Side-chain substitutions in a minibinder against a silkworm metalloproteinase domain

The target is the peptidase M12B domain of A disintegrin and metalloproteinase with thrombospondin motifs 1, from Bombyx mori.

Target sequence: LWLELAIVADNTMLKFHGRERVKHYILALMNIVSAIFNDPSLGSNITLVINKLFLYEDKDIILKYGNIKKSLEAINKWNYRHLMKLPEGSTGWDATIWLTRSQLGGPSGFAPVGGVCTKTRSAAIDRDEGLTSAFVIAHELAHLLGLTHDGEGNCQSEALRGSVMAPTVLATLHNFAWSSCSKEQFH

Starting binder sequence: ERSLLDQFSKEDRKFLLRIFKLALFKKNGEPLPKQDVKIARAFVKKNPSWKAMAIQYLGKDVIEGN

Predicted starting complex, target first:
């Protein structure tokens, strides 16, 4: 499976990491996300392809800090506009990951479930708190792919901790564990 | 088309995963595995472009200490 990604880093990312280092940091972070998706517990190899990197140096007023729903709507409108600007015949990208150092007013990330490859619901927002935020990024990207929380809906019998799709994403020392329900939903 | 991730060699990716695991030990207040620290230090000496990131996440004492 190939998944083409655009990554957006807002001005808070550039301020924190520095203009000269932020690209390298983002690529390192996404390399860890790739490793999470290639853990044997998911049972499949996914290839993440990062084709586009948007770096915003100026304050971005797109995000509605303290209102994660409005922020998600805003980044998906941003994503739609940029997909629509592509030349005719260009395929664009399948999903967008928006990275910010700003507080989101609740969870560390948010995404439309099953929005991948759409023009209007294919962007997720993730707060960067360092390399361990790779777990949150993987969690939200999995939502875009259609995966749901362990302990909810079709995954109601799954344990509520220690997995990527647990309702609260915790970094673990031992593995990048996907539940059997996540594995079934992925396939 | 080529991914921006293709800039990372297999050795770079192994190093990143090692740094990530060490950062988790440090975040949890657990003793860092000595062998992983030794390997990370050796890799940074051979690959100085990684030094700033390694120091940012593990600290100067871990990367440059004895």
């Amino acid at each position: 499976l190939w998944l083409e990604l655009a990554i957006v880093a807002d001005n808070t990312m550039l301020k924190f990491h520095g203009r000269e280092r932020v690209k390298h940091y983002i690529l390192a972070l996404m390399n860890i996300v790739s490793a999470i998706f290639n853990d044997p517990s998911l049972g499949s190899n996914i290839t993440l392809v990062i084709n586009k990197l948007f770096l915003y140096e100026d304050k971005d007023i797109i995000l509605k800090y303290g209102n994660i729903k409005k922020s998600l709507e805003a980044i998906n409108k941003w994503n739609y506009r940029h997909l629509m600007k592509l030349p005719e015949g260009s395929t664009g990208w399948d999903a967008t990951i928006w990275l910010t150092r700003s507080q989101l007013g609740g969870p560390s990330g948010f995404a439309p479930v099953g929005g991948v490859c759409t023009k209007t619901r294919s962007a997720a927002i993730d707060r960067d708190e360092g390399l361990t935020s790779a777990f949150v990024i993987a969690h939200e990207l999995a939502h875009l792919l259609g995966l749901t929380h362990d302990g909810e809906g079709n995954c109601q019998s799954e344990a509520l901790r220690g997995s990527v799709m647990a309702p609260t994403v915790l970094a673990t020392l031992h593995n990048f564990a996907w539940s059997s329900c996540s594995k079934e939903q992925f396939h | 088309e080529r991914s921006l991730l293709d800039q990372f060699s297999k050795e770079d990716r192994k190093f990143l995963l090692r740094i990530f695991k060490l950062a988790l030990f440090k975040k949890n207040g657990e003793p860092l595995p000595k062998q992983d620290v030794k390997i990370a230090r050796a890799f940074v000496k051979k690959n100085p472009s990684w030094k700033a990131m390694a120091i940012q996440y593990l600290g100067k004492d871990v990367i440059e200490g004895n």

All structures and binding outcomes described here are computed predictions, and none comes from an experiment.

The first mutant carries Phe8→Tyr and is compared with the template, meaning the best design so far, initially the starting sequence. Phe8 lies in the binder's opening loop, against target helix residues His24, Leu27, Ala28 and Asn31. The mutation is predicted to destabilize the complex. No reliable bound structure emerges, but the added hydroxyl may be hard to accommodate on this partly nonpolar surface.

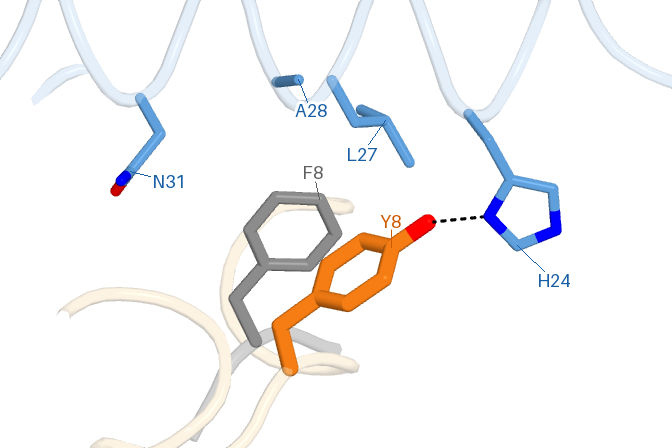
Phe8→Tyr, with the old side chain in gray, the new one in orange, and target His24, Leu27, Ala28 and Asn31 in blue. The close-ups each come from a single predicted structure, whose polar contacts are dashed; the discussion ignores those that don't recur across predictions.

The next mutant combines Leu5→Glu and Trp50→His. Binder loop residue Leu5 touches target Leu27, Met30, Asn31 and Ile50, while Trp50, in the binder's third helix, rests on target His24. The pair scores below the template, and its placement is uncertain. Burying a carboxylate among nonpolar side chains is probably costly, although that effect cannot be separated from shrinking the ring at position 50.

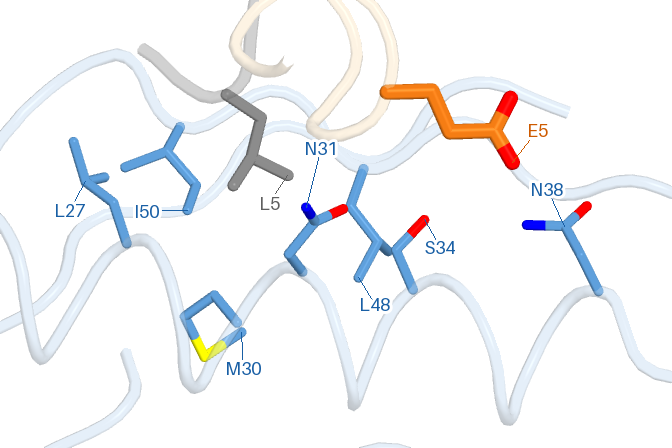
Leu5→Glu, overlaid on the template's pose, with target Leu27, Met30, Asn31 and Ile50 among the residues drawn.

Leu4→Phe alters a binder loop residue that contacts target Leu27 and Ile50 and shares a backbone hydrogen bond with the latter. This change is predicted to destabilize the complex. The new contacts cannot be assigned with confidence; a bulky ring might crowd the site and disturb the backbone pairing.

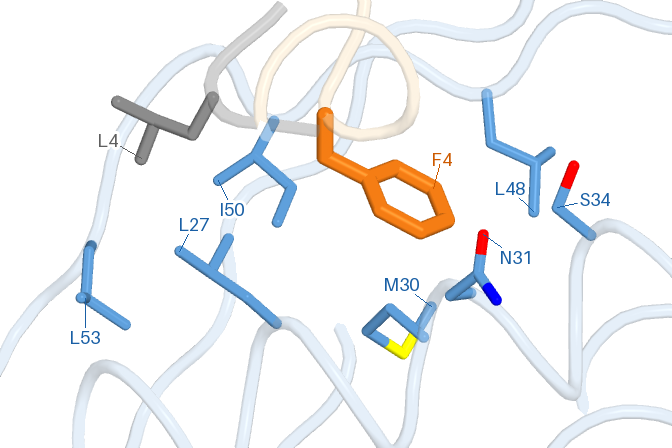
Leu4→Phe among target residues including Leu27, Met30, Ile50 and Leu53.

At the binder's amino terminus, Glu1→Thr replaces a residue that only grazes target Val49 and Asn51. The mutant scores about level with the template and is not kept. Threonine lies against target Trp2 and Val49, but contacts made by a presumably mobile chain end may be worth little.

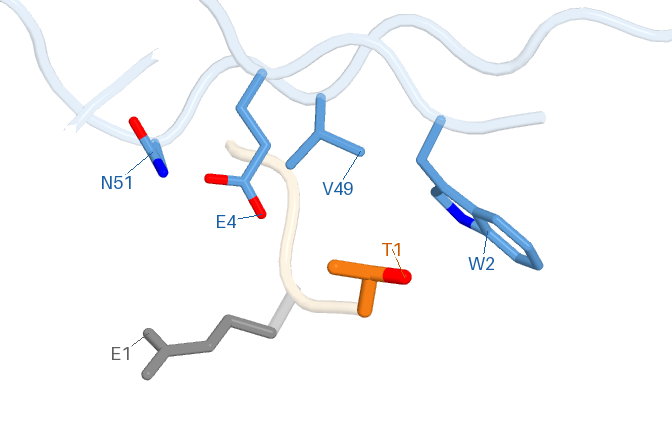
Glu1→Thr beside target Trp2, Glu4, Val49 and Asn51.

Leu5→Tyr returns to the binder leucine that meets target Leu27, Met30, Asn31 and Ile50. The mutant scores below the template and yields no dependable binding geometry. A plausible reading is that this patch suits a compact, nonpolar side chain better than a long ring with a polar tip.

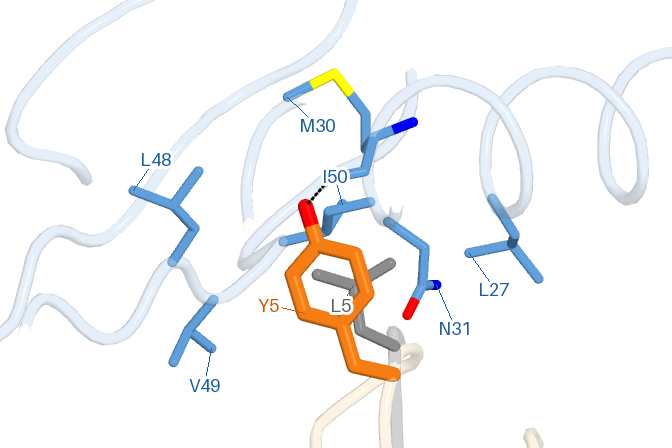
Leu5→Tyr with target Leu27, Met30, Asn31, Leu48, Val49 and Ile50.

Phe8→Met and Leu16→Met are made together. Binder Phe8 covers target His24, Leu27, Ala28 and Asn31, and Leu16, in the binder's first helix, also touches the last two. The combination is predicted to destabilize the complex, leaving the bound arrangement unresolved. Methionine is nonpolar but flexible, so ordering it may carry a cost, though neither mutation can be blamed individually.

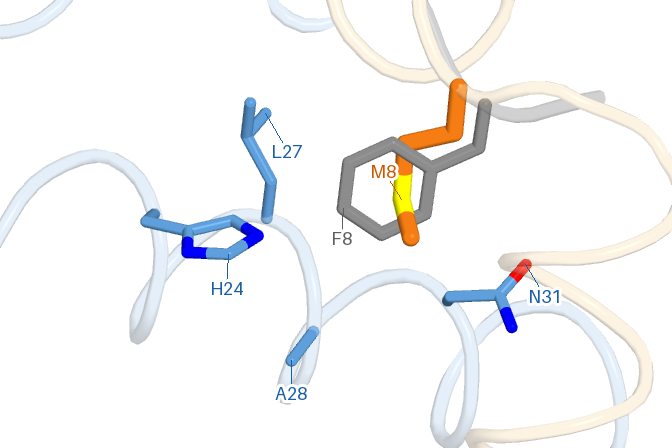
Phe8→Met against target His24, Leu27, Ala28 and Asn31.

Glu30→Leu changes a binder loop residue that just brushes target Leu173. Predicted stability is essentially unchanged, and the template stays. The new leucine settles against target Leu173, while binder Arg13 loses contact with target Asn31. The added nonpolar contact may be too peripheral to matter.

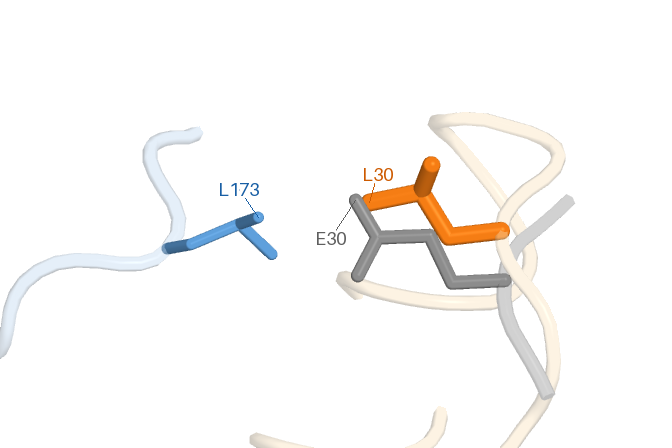
Glu30→Leu next to target Leu173.

Phe8→Val again replaces the binder ring that spans target His24, Leu27, Ala28 and Asn31. This mutant scores below the template. There is no trustworthy structure to inspect, but valine, which is short and branches close to the backbone, may fail to reach the target helix.

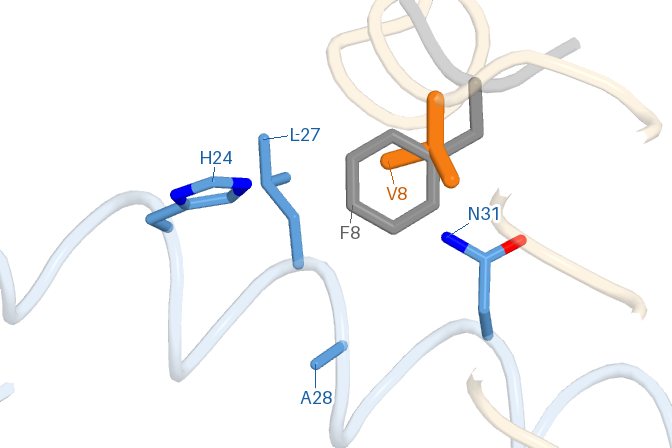
Phe8→Val facing target His24, Leu27, Ala28 and Asn31.

Asn28→Glu falls near the end of the binder's first helix, where asparagine touches target Leu173. The mutation is predicted to destabilize the complex, and the binder cannot be positioned with confidence. Glutamate is longer, is charged and lacks the amide's hydrogen bond donor, any of which could be unsuitable here.

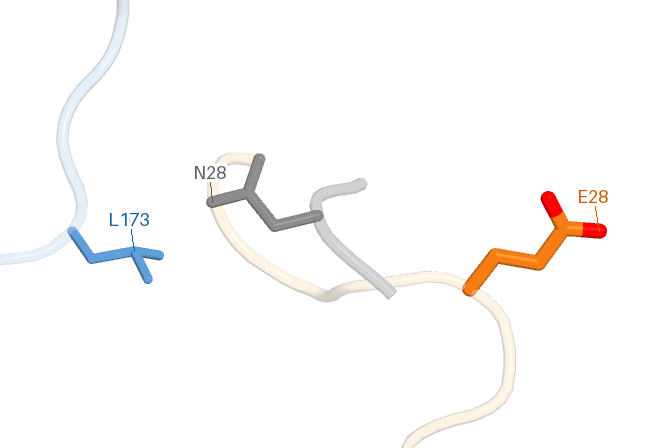
Asn28→Glu, superimposed on the template's pose, beside target Leu173.

In the binder's third helix, Met53→Ile replaces a side chain lying across target His24, Tyr25 and Ala28. The mutant scores below the template, with no well-defined mode of binding. Isoleucine is also nonpolar, so its shorter reach and branched shape are the likelier difficulties.

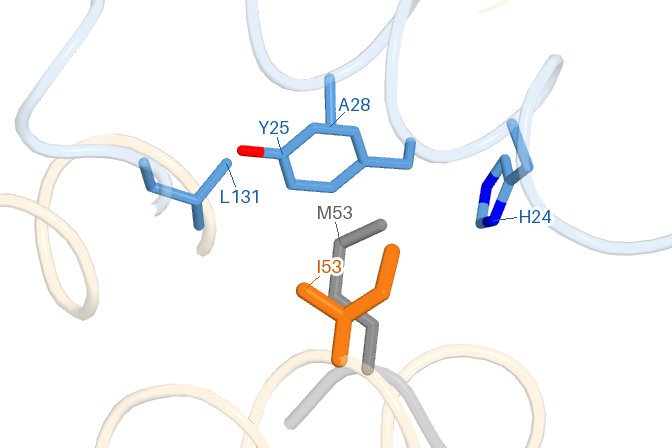
Met53→Ile with target His24, Tyr25, Ala28 and Leu131.

Leu24→Val shortens a residue in the binder's first helix that contacts target loop residues Ala171 and Leu173. The mutation is predicted to stabilize the complex, and this mutant becomes the template. Valine rests on target Thr172 instead, and binder Arg13 loses its contact with target Asn31. The smaller side chain may let the helix sit more comfortably against the loop, although the contacts alone do not establish this.

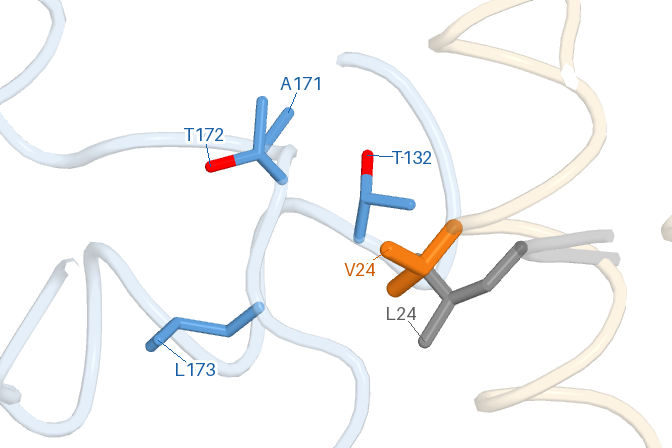
Leu24→Val near target Thr132, Ala171, Thr172 and Leu173.

On the template carrying Val24, Tyr57→Glu replaces a ring in the binder's third helix that touches target Tyr25 and Leu131. The mutant scores far above the template and takes its place. Glu57 lies against target Gly130 and Leu131 and forms a hydrogen bond to the Leu131 backbone. A carboxylate is a good acceptor for a backbone NH in a loop, which probably explains much of the gain. Elsewhere, binder Ala52 meets target Arg21, while binder Leu4, Leu17 and Ile19 lose contact with target Leu27, Ala35 and Leu131, respectively.

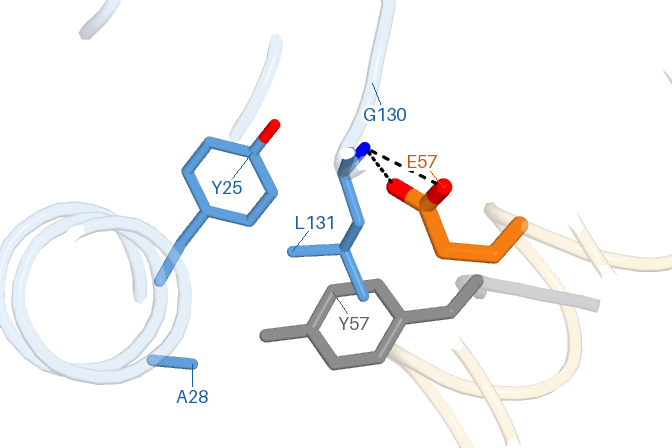
Tyr57→Glu with target Tyr25, Ala28, Gly130 and Leu131.

Leu16→Ile moves the branch point of a binder side chain that now touches target Ala28 and Ile32. The mutant scores on a par with the template and is set aside. Isoleucine keeps those contacts and adds target Asn31. Binder Leu4 and Ile19 regain target Leu27 and Leu131, respectively, while binder Met53 leaves target His24, Tyr25 and Ala28 for Leu131. The packing seems to be redistributed without net benefit.

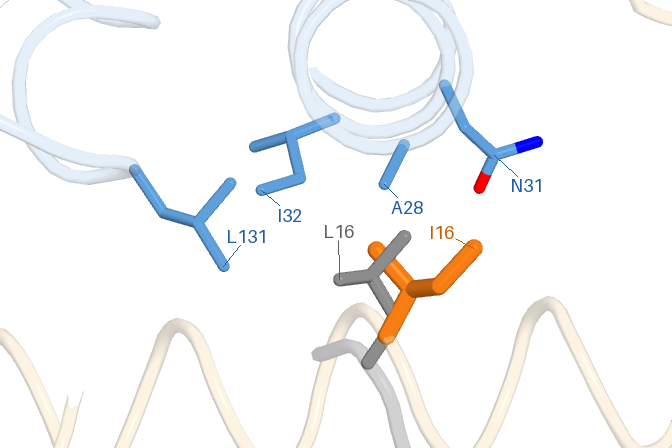
Leu16→Ile beside target Ala28, Asn31, Ile32 and Leu131.

The next mutant pairs Glu1→Ser with Phe8→Leu. In the template, binder Glu1 touches target Val49 and sits near the like charge of target Glu4, while binder Phe8 still covers target His24, Leu27, Ala28 and Asn31. The pair is predicted to stabilize the complex, and both mutations pass into the template.

Ser1 only skims the target, and Leu8 retains target Leu27 and Asn31. Binder Gln7 gains a hydrogen bond to target Lys23, and binder Ile19 and Val24 pick up target Leu131 and His174, respectively. Meanwhile, binder Leu16 loses target Ile32, and binder Met53 loses target His24 and Tyr25. Serine may relieve charge repulsion, and leucine may fit because it is longer than valine, less flexible than methionine and smaller than tyrosine. Neither mutation is tested alone, so the credit cannot be divided.

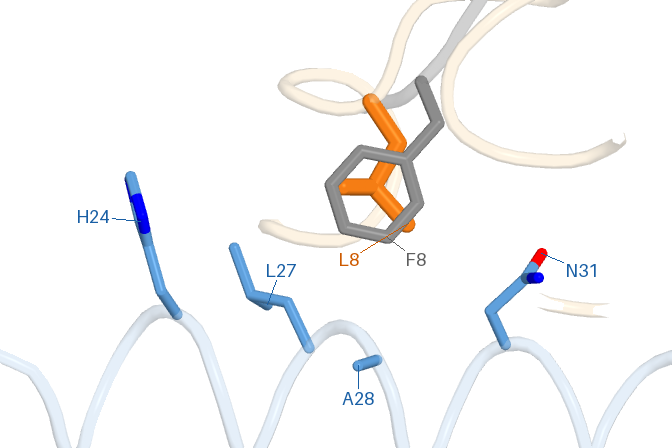
Phe8→Leu alongside target His24, Leu27, Ala28 and Asn31.

Gln56→Glu puts a charge on a residue in the binder's third helix that touches target Phe16 and hydrogen bonds to target His17. Predicted stability is about the same, so the template keeps glutamine. Glutamate holds the Phe16 contact but not the hydrogen bond, which suggests that this bond contributes little. Binder Leu5 and Lys27 also lose contact with target Asn31 and Thr172, respectively.

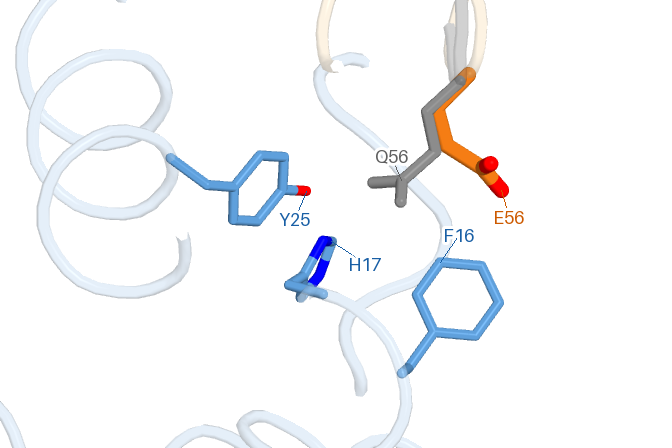
Gln56→Glu near target Phe16, His17 and Tyr25.

Ser1→Ile and Asn28→Tyr are introduced together. Binder Ser1 makes glancing contact with target Trp2, Glu4 and Val49. Binder Asn28 now rests on target Thr172 and hydrogen bonds to its backbone and to target His174. The mutant scores below the template. Ile1 lies against target Trp2 and Val49, while Tyr28 contacts target Ala171 and Leu173 and hydrogen bonds to the Ala171 backbone. Binder Val24 and Phe25 shift from target His174 toward Leu173, and binder Lys27 loses its salt bridge to target Glu129. The large ring probably disrupts a polar network that suits asparagine, though Ile1 may also contribute.

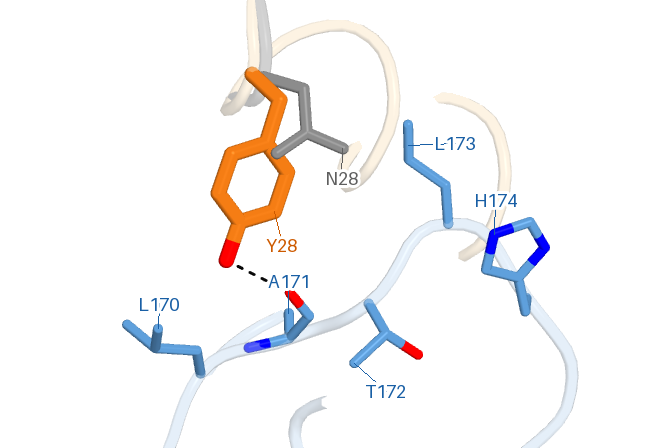
Asn28→Tyr with target Leu170, Ala171, Thr172, Leu173 and His174.

The best design of the series carries Glu1→Ser, Phe8→Leu, Leu24→Val and Tyr57→Glu. It scores far above the starting design, and its interface is predicted with confidence.

Final binder sequence: SRSLLDQLSKEDRKFLLRIFKLAVFKKNGEPLPKQDVKIARAFVKKNPSWKAMAIQELGKDVIEGN

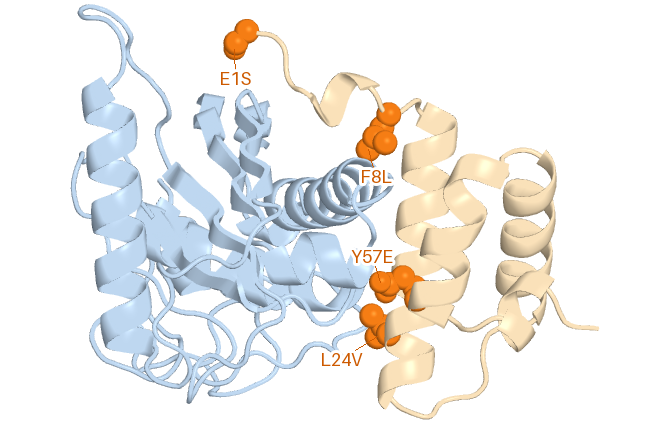
The final complex, with the target in pale blue, the binder in pale orange and the side chains that differ from the start as orange spheres.

Against this target, the predictions favor closely fitted nonpolar side chains flanked by specific polar contacts. In the binder's opening loop, Ser3 and Leu4 hydrogen bond to the backbone of target Ile50, and Leu5 and Leu8 cover the target helix around Leu27 and Asn31. The best design has leucine at positions 4, 5 and 8. In the binder's first helix, Phe20 sits among target Ile32, Leu131, Thr132, Phe135 and Phe176, supported by binder Leu17 and Ile19, although no mutant tests these positions.

Along the target loop from Thr172 to His174, the predictions favor a small nonpolar valine at binder position 24 and a short amide at 28, with binder Lys27 reaching target Glu129. The largest predicted gain comes from glutamate at binder position 57, which accepts a hydrogen bond from the backbone of target Leu131.

Binder positions 16, 30 and 56 tolerate isoleucine, leucine and glutamate, respectively, without predicted benefit. The predictions disfavor the aromatic replacements tried at binder positions 4 and 5, tyrosine or valine at 8, glutamate at 28 and isoleucine at 53. Less certainly, because the evidence comes from double mutants, they also argue against a negative charge at 5, methionine at 8 and 16, histidine at 50 and a bulky ring at 28.